# Editing a minibinder against RIM1

The target is RIM1, a mitochondrial single-stranded DNA-binding protein from the yeast Wickerhamomyces. The site is a face of beta strands and neighbouring loops, with a mixture of hydrophobic, polar and charged side chains.

Target sequence: MLRSSVFSGLRTSARSFSSSPVSRASSYASTTFIGRVGQDLQETEASSGRKYLRYNIAVQQRKDLPVNWFPIMVFNEQQVSFMTQYIKKGAMVHVEALPEAQTLEGEDGSRQFRVSFIQKSVNLLSNPNSSEGAQ

Starting binder, a helical design of 89 residues: SYEEEMKDIARDRVKEYVKEGMSPRKATIEAFELYSAFARYVFDELEEEAEEGDEEVEELLEELAEFYKDYKANLKKRVKKLYKLYKNQ

Structure prediction before any mutation:
């Protein structure tokens, strides 16, 4: 799973000389989740053959508070394959995702605000106990 | 192509929503959300692969942005037509 990124890349690991005035201000938003996978993972296959996945991450900072659920979309096919093979419901994961906000107008002029989270990376931190399989 | 994948992802979503009995308005919103998220993912992946100043990638990004805008403008009609087709099955 090798890819270059703006924040860490092999091309930028060493000090490089830069004398060019490169000025491209860009806005960027990123979200980090550490939480549990809320469901058994099943891929969806589009007619084109592309596999993708939607799931929820459960985040609970205290046991006596409600769980916060965040919907995650996965379009990286290698991640889909990895997650469906190795990540069980209840697994603790570290996910980096891009948030994308959308506003749609209804026919009555009302607005609906939605935020989607597009997975960029996933790391399995731990799977739950295998006690149900040990019976 | 990405244009075909974008269309297929939205179509697959409508099929699922028709099976679940979702209203055309909600199905349109959900299909647009999925389409927009996939487009964002594609743009980000292309920018990560591109070297600074890669004119071919910049031209591709501009073409995909125009396709995205046109597809977005017609998505509601497209979802509504597909929903009617599948509702009677």
């Amino acid at each position: 799973m090798l890819r270059s990124s703006v924040f860490s890349g092999l091309r930028t690991s060493a000090r490089s000389f830069s004398s060019s005035p490169v000025s491209r201000a860009s806005s960027y938003a990123s979200t980090t989740f550490i939480g549990r996978v809320g469901q058994d993972l099943q891929e969806t296959e589009a007619s084109s053959g592309r596999k993708y996945l939607r799931y929820n991450i459960a985040v609970q900072q205290r046991k006596d508070l409600p769980v916060n659920w965040f919907p995650i979309m996965v379009f990286n096919e290698q991640q889909v394959s990895f997650m469906t093979q190795y990540i069980k419901k209840g697994a603790m994961v570290h996910v980096e995702a891009l948030p994308e906000a959308q506003t749609l107008e209804g026919e009555d002029g009302s607005r609906q605000f939605r935020v989607s989270f597009i997975q960029k990376s996933v790391n399995l931190l731990s799977n739950p106990n295998s006690s149900e399989g040990a019976q | 192509s990405y244009e075909e994948e974008m269309k297929d992802i939205a179509r697959d979503r409508v099929k699922e929503y028709v099976k679940e009995g979702m209203s055309p308005r909600k199905a349109t919103i959900e299909a647009f959300e999925l389409y927009s998220a996939f487009a964002r993912y594609v743009f980000d992946e292309l920018e990560e692969e591109a070297e600074e100043g890669d004119e071919e990638v910049e031209e591709l990004l501009e073409e995909l942005a125009e396709f995205y805008k046109d597809y977005k403008a017609n998505l509601k009609k497209r979802v509504k037509k597909l929903y009617k087709l599948y509702k009677n099955q």

Every structure and every change in binding here comes from a computer model assessing predicted interfaces, and none is measured. Each round edits the incumbent, the best design so far, and is compared with it. The first incumbent is the starting binder, which the model cannot place reliably on the target.

## 1. E5W and E52M

Q: Binder E5 in helix 1 and E52 in helix 2 have no dependable contacts to go by. What happens when both acids become hydrophobic?

A: The variant scores below the starting design, which stays. Its placement is also uncertain, so contacts cannot explain the drop.

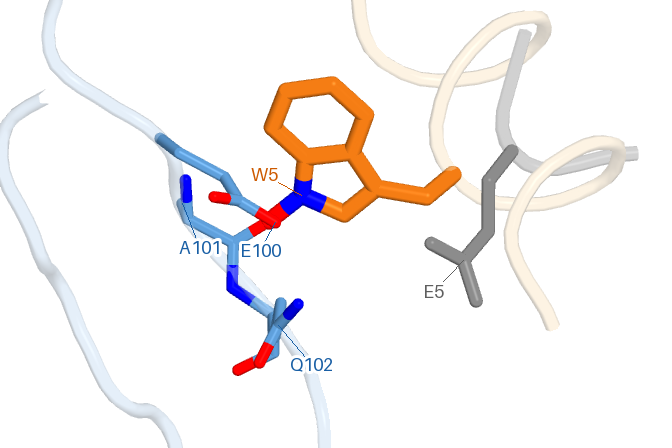
E5W near target E100, A101 and Q102, with the old side chain gray, the new one orange and target residues blue. The close-ups each come from a single predicted structure, whose polar contacts are dashed; some don't hold up in repeat predictions, and the text doesn't count them.

## 2. F32I and E51A

Q: Binder F32 and E51, both in helix 2, likewise have no established partners. What comes of making both smaller?

A: The modelled interface improves greatly, and both edits enter the incumbent. The binder now has a defined position, with I32 grazing target Q102 and L104 and A51 making no lasting contact. Such sparse contacts do not explain the gain. Removing a ring or a charge may let helix 2 settle, but neither edit can claim the credit alone.

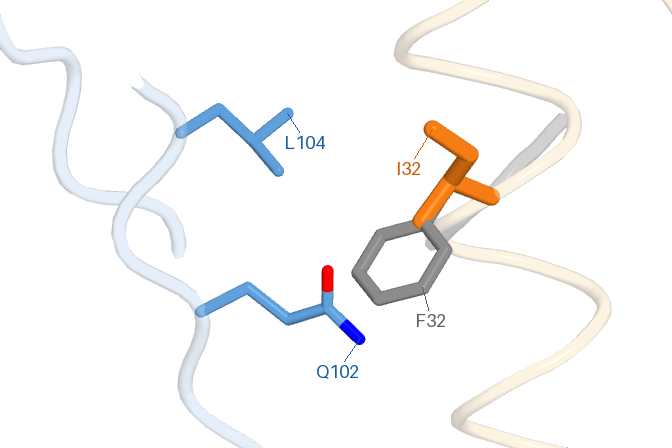
F32I beside target Q102 and L104.

## 3. D8H and K72H

Q: Binder D8, in helix 1, lies against target S48 and hydrogen-bonds to its backbone, while K72 in helix 3 has no regular partner. How do two histidines fare?

A: They score far below the incumbent. H8 still touches S48 but hydrogen-bonds to target S47, and H72 remains free. Binder E5 gains contact with target R50, while binder I9 loses target F75. The larger ring at position 8 may nudge helix 1 off that hydrophobic contact.

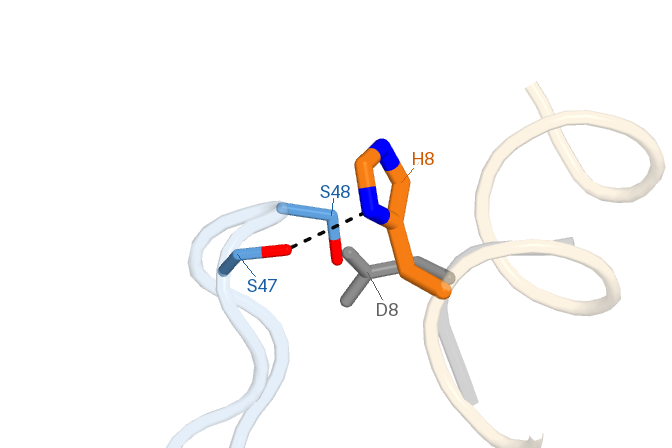
D8H with target S47 and S48.

## 4. Y17F, I32M, A37S and E45R

Q: Binder Y17, in helix 1, brushes target R54. In helix 2, I32 grazes target Q102 and L104, A37 nestles against M73, F75 and I118, and E45 forms a salt bridge with K120. What do these four edits do?

A: The modelled interface deteriorates sharply, and the binder loses its defined position. Two causes are plausible: serine brings a hydroxyl into a hydrophobic patch, and arginine puts a positive charge opposite K120.

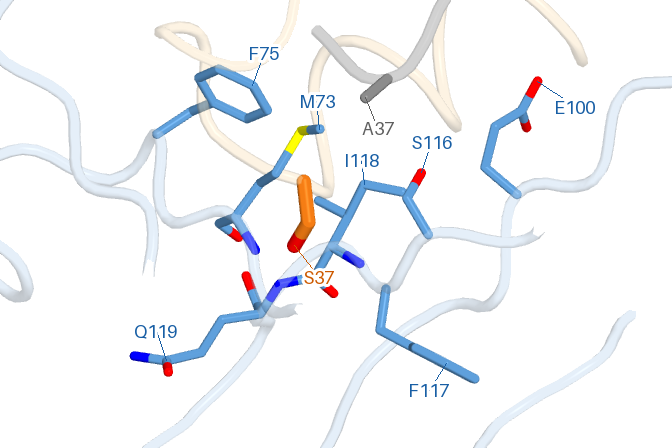
A37S among target residues including M73, F75 and I118.

## 5. I9K and S36R

Q: Binder I9, in helix 1, rests on target Y52 and F75, and S36, in helix 2, on target Q102. What follows when both become long and basic?

A: The pair is predicted to diminish binding greatly, leaving no reliable placement. Lysine probably pays a price for carrying charge into an aromatic patch near target R50, and arginine may be too large for the serine's space.

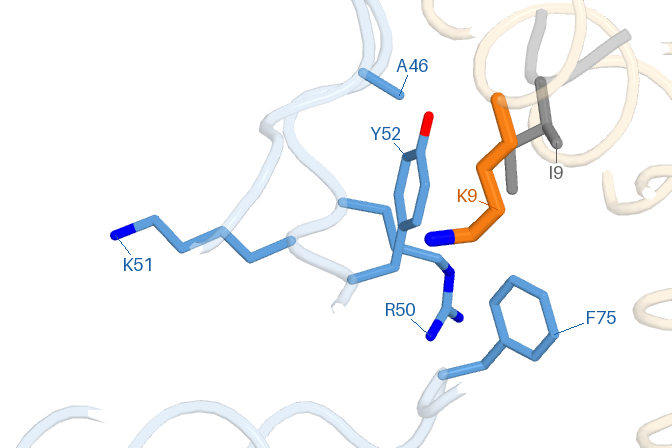
I9K near target R50, Y52 and F75.

## 6. I32V

Q: Binder I32 only skims target Q102 and L104. Does removing a methyl group matter?

A: The variant scores about level with the incumbent, and I32 stays. Valine skims the same residues, although binder L34 loses contact with target M73. Position 32 seems to lie at the rim, where a small trim costs little.

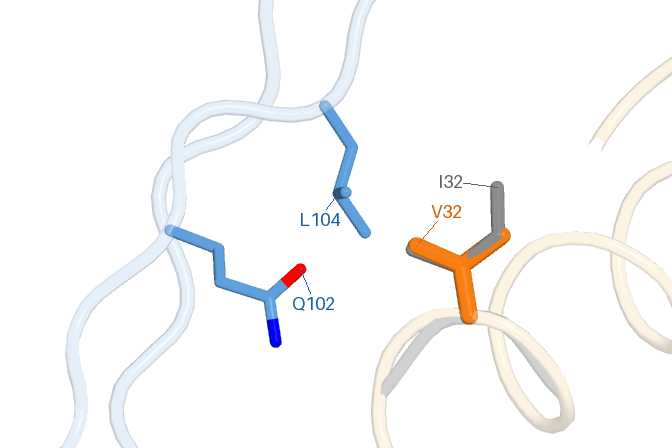
I32V beside target Q102 and L104.

## 7. I29N

Q: Binder I29, in helix 2, leans on target L104 and R114. What does a polar amide do here?

A: The modelled interface improves, and N29 joins the incumbent. Asparagine gives up R114, keeps L104 and adds a hydrogen bond to the backbone of target E105. Binder R25 also gains contact with target G106. The amide likely helps by pairing with an exposed backbone group, which isoleucine's side chain cannot do.

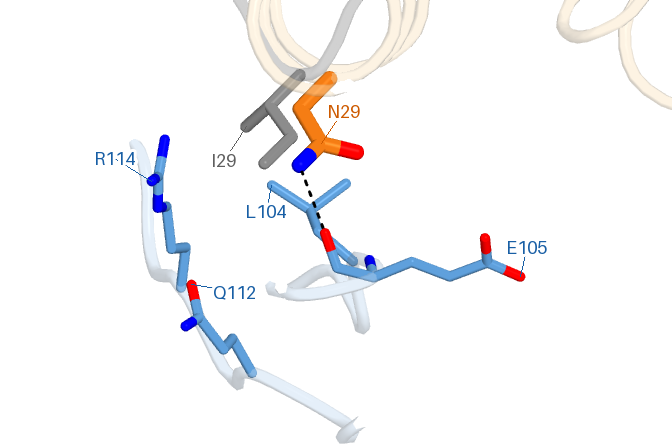
I29N with target L104, E105 and R114.

## 8. D8P and R40T

Q: Binder D8 now hydrogen-bonds to target S47 and touches S48. Binder R40, in helix 2, lies along target L98 and E100, forms a salt bridge with E100 and hydrogen-bonds to the backbone of P99. How do proline and threonine fare?

A: They score far below the incumbent, with no trustworthy binding position. Threonine lacks arginine's reach and charge, and proline tends to disrupt a helix. Either could be responsible.

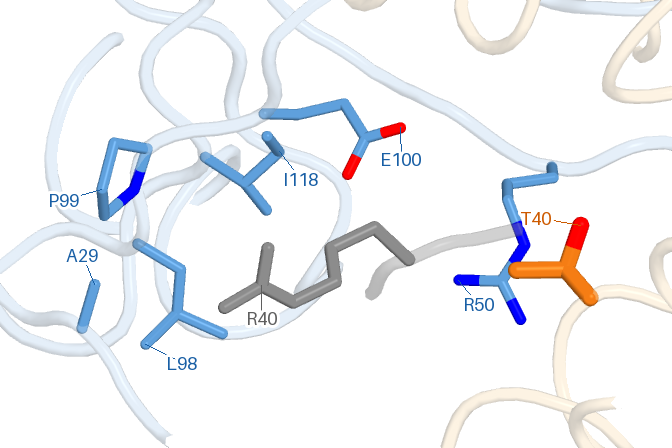
R40T near target L98, P99 and E100.

## 9. K26Y and E48D

Q: In helix 2, binder K26 has no consistent partner, and E48 forms a salt bridge with target K120. What do a ring and a shorter acid bring?

A: The edits are predicted to diminish binding and are dropped. Y26 finds no partner, and D48 only just reaches K120, without the salt bridge. The missing methylene is the likelier cause, since a charge must be close enough to pair.

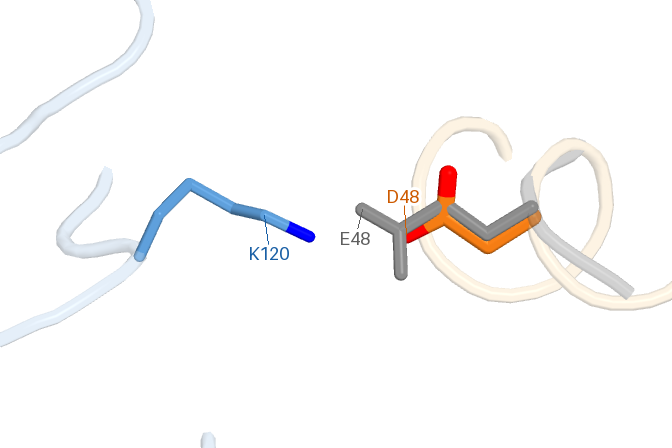
E48D opposite target K120.

## 10. N29I and F38W

Q: Binder N29 touches target L104 and hydrogen-bonds to the E105 backbone, while F38, in helix 2, sits against target R50 and F75. What if isoleucine returns alongside a larger ring?

A: The modelled interface deteriorates greatly, and the binder shifts. I29 trades the hydrogen bond for contact with target R114, and W38 keeps only F75. Binder K80 gains a salt bridge with target E107, but binder I9 loses F75 and binder R25 loses contact with G106 and E107. The reversal undoes round 7, and tryptophan's bulk probably adds to the cost.

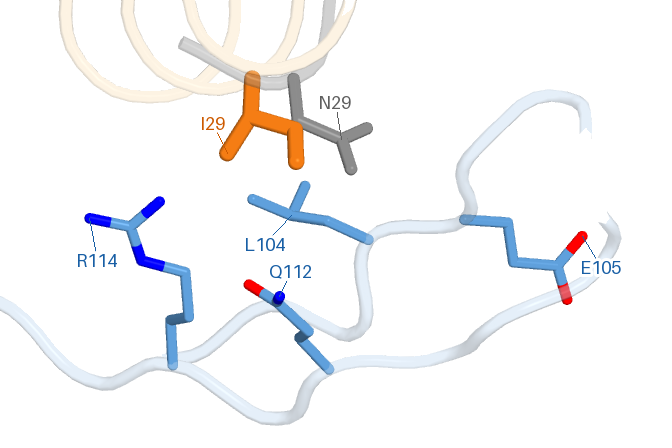
N29I with target L104, E105 and R114.

## 11. E5F and K76Q

Q: Binder E5 forms a salt bridge with target R50, and binder K76, in helix 3, forms one with target E105. What happens when both become uncharged?

A: The variant scores far below the incumbent and cannot be placed with confidence. These charge pairs may help orient the binder, though their separate contributions are unknown.

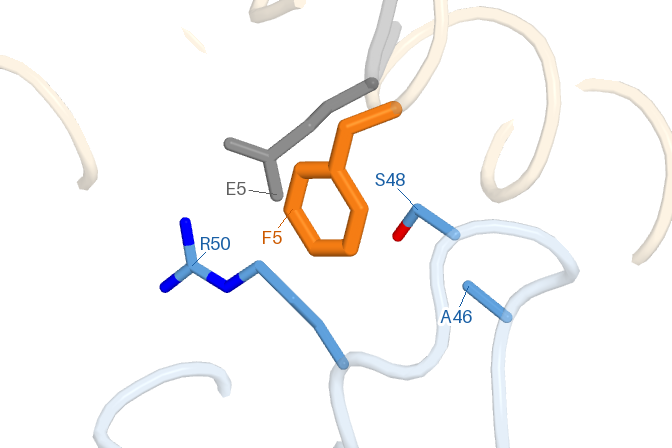
E5F near target A46, S48 and R50.

## 12. E5Q and F38Q

Q: Binder E5 pairs with target R50, and F38 rests on both R50 and target F75. How does glutamine serve at each position?

A: The predicted result is greatly diminished binding, with no settled placement. Glutamine keeps glutamate's shape without its charge and offers none of phenylalanine's flat surface, so the hold on R50 probably weakens from two sides.

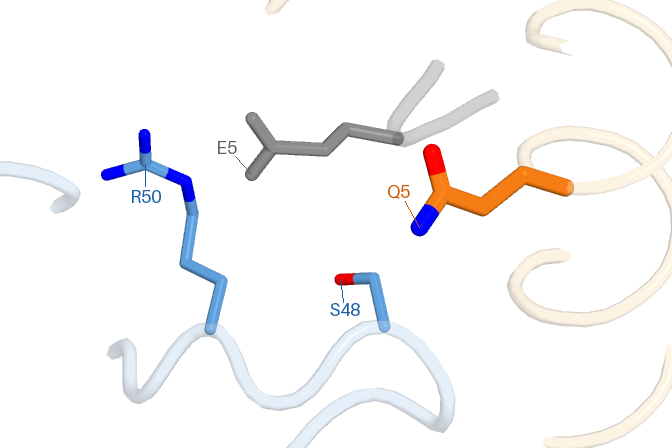
E5Q near target S48 and R50.

## 13. E5Y, R25A, L34Y and A37M

Q: Binder E5 pairs with target R50. In helix 2, R25 forms a salt bridge with target E105, hydrogen-bonds to the G106 backbone and touches G106 and E107. Binder L34 meets target Y52 and F75, and A37 meets M73, F75 and I118. Where do these edits lead?

A: The modelled interface deteriorates severely, and the binder's position becomes uncertain. Two charged partners disappear, while larger side chains probably crowd F75. No single edit can be blamed.

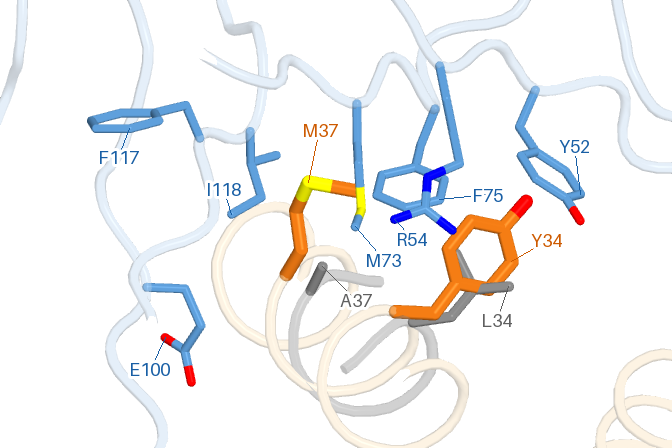
L34Y and A37M near target Y52, M73, F75 and I118.

## 14. D12R, R13L, L34V and A37L

Q: In helix 1, binder D12 touches target A46 and hydrogen-bonds to the side chain and backbone of S47, while R13 brushes target T44 and Y52. Binder L34 and A37 sit on the hydrophobic patch around target F75. What does this combination do?

A: It scores far below the incumbent, without a dependable placement. Arginine is unlikely to reproduce aspartate's hydrogen bonds, and leucine may not fit alanine's space. Serine, methionine and leucine at 37 have all accompanied large losses, which suggests a tight nonpolar niche, although each came with other edits.

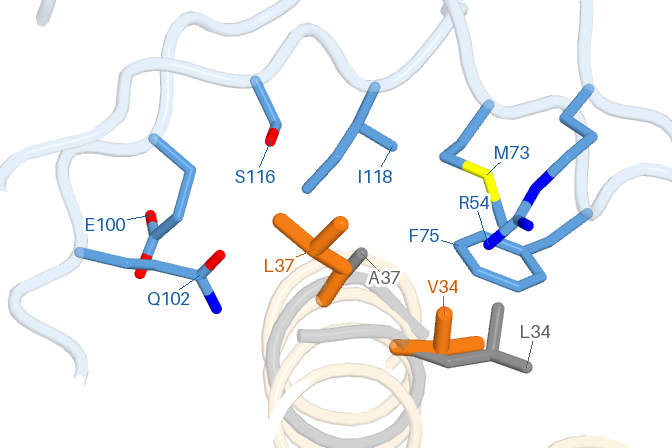
A37L and L34V near target M73, F75 and I118.

## 15. I9F, I32K, E33V and N74G

Q: Binder I9 rests on target Y52 and F75, and I32 grazes target L104. Binder E33, in helix 2, forms a salt bridge with target R54 and touches M73 and Q102, while N74 in helix 3 has no regular partner. How does this set fare?

A: It is predicted to boost binding, and all four edits enter the incumbent. F9 adds target A46 and R50 to its contacts, and V33 turns to target L104 and R114. K32 stays peripheral, and G74 remains free.

Binder S36 gains a hydrogen bond to target Q102, and binder R25 gains packing against E105. Binder E30 loses its salt bridge with R54, and L34 loses Y52. The new nonpolar packing may outweigh the lost charge pairs, but the edits are not tested separately.

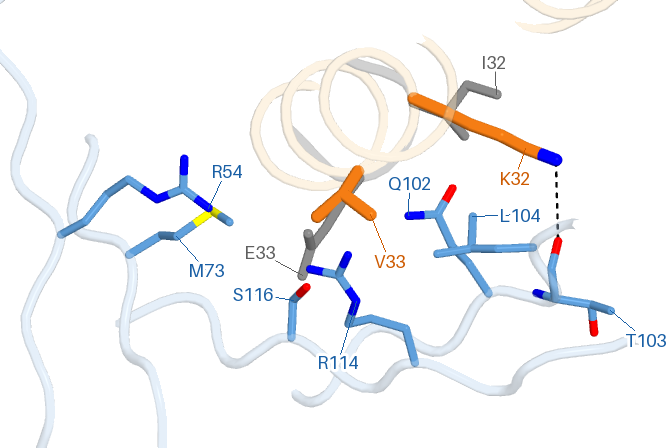
E33V and I32K near target R54, Q102, L104 and R114.

## 16. K19A and E58A

Q: Neither binder K19, in helix 1, nor E58, in helix 3, has a persistent target contact. What does alanine do at each?

A: The modelled interface is essentially unchanged, and the incumbent stays. Neither alanine finds a partner, consistent with both positions lying outside the binding surface.

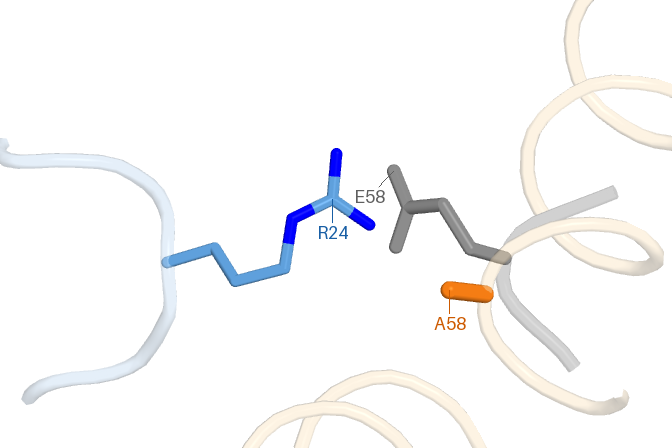
E58A near target R24.

## 17. K69R

Q: Binder K69, in helix 3, makes no steady contact with the target. Does arginine change anything?

A: It scores about the same and is not kept. R69 also lacks a partner, and preserving the charge so far from the target probably disturbs little.

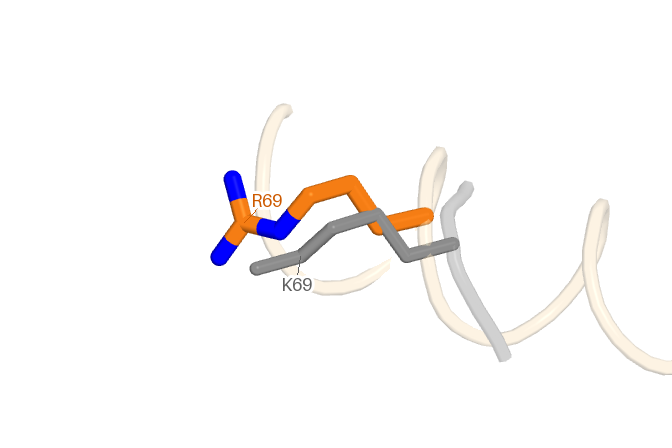
K69R, with no target residue close enough to draw.

## 18. R13E and D44E

Q: Binder R13 brushes target Y52. Binder D44, in helix 2, touches target L98 and forms a salt bridge with K120. What do two glutamates bring?

A: Predicted binding holds about steady, so the incumbent remains. E13 forms a salt bridge with target R54, and E44 keeps the old contacts while adding a hydrogen bond to target Y28. Among other rearrangements, binder R25 trades its salt bridge with target E105 for a backbone hydrogen bond, and binder S23 loses its hydrogen bond to target E107. Gains and losses may cancel.

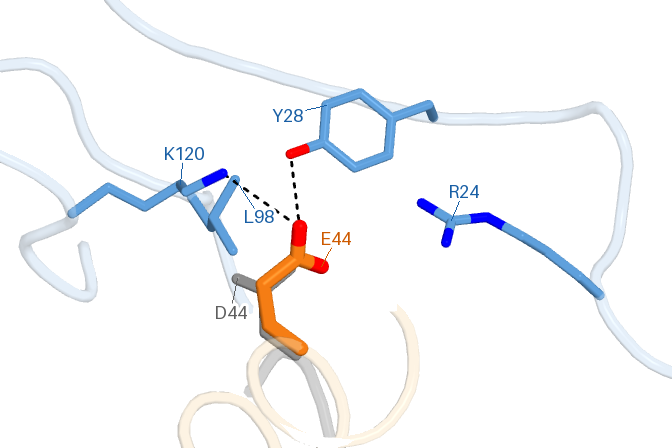
D44E with target Y28, L98 and K120.

## 19. D12H and A51G

Q: Binder D12 hydrogen-bonds to the side chain and backbone of target S47, while A51 has no lasting contact. How do histidine and glycine fare?

A: The modelled interface deteriorates greatly, and both edits are dropped. H12 touches target A46 and S47 but hydrogen-bonds to the backbone of target E45 instead, and G51 remains free. New contacts appear at target Y52 and Q102, yet binder S23 and R25 lose their bonds to E107 and E105. Losing the hydrogen bonds to S47 probably matters, and glycine may also loosen helix 2.

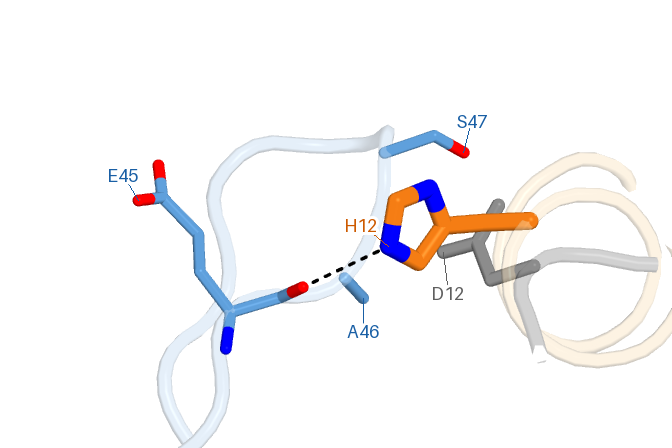
D12H with target E45, A46 and S47.

## The resulting design

The best design comes from round 15. It carries I9F, I29N, F32K, E33V, E51A and N74G relative to the start, scores far above it and has a confidently predicted interface.

Final sequence: SYEEEMKDFARDRVKEYVKEGMSPRKATNEAKVLYSAFARYVFDELEEEAAEGDEEVEELLEELAEFYKDYKAGLKKRVKKLYKLYKNQ

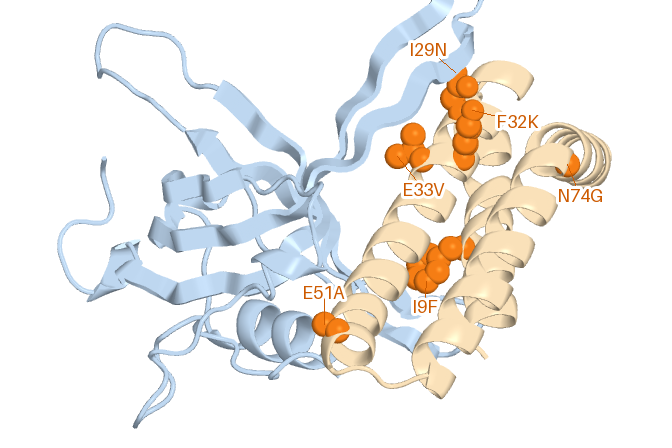
The whole final complex, with the target pale blue, the binder pale orange and side chains that differ from the start as orange spheres.

## What this target wants

The predictions favor a close-fitting nonpolar centre on target F75, with binder F9, L34, F38 and Y41 around a small A37. Binder V33 extends the packing to target L104 and R114.

Around that centre, they favor matched charges: binder E5 opposite target R50, E30 opposite R114, R40 opposite E100, R25 and K76 opposite E105, and D44, E45 and E48 around K120. Short polar side chains suit the hydrogen-bonding spots, with binder D12 at target S47, N29 at the E105 backbone and S36 at Q102. Only the preference for asparagine at 29 rests on an isolated edit.

Binder positions 19, 32, 58 and 69 appear tolerant. The predictions argue against crowding positions 37 and 38, putting charge at 9, replacing the aspartates at 8 and 12, and neutralizing, reversing or shortening the charged side chains that pair with the target.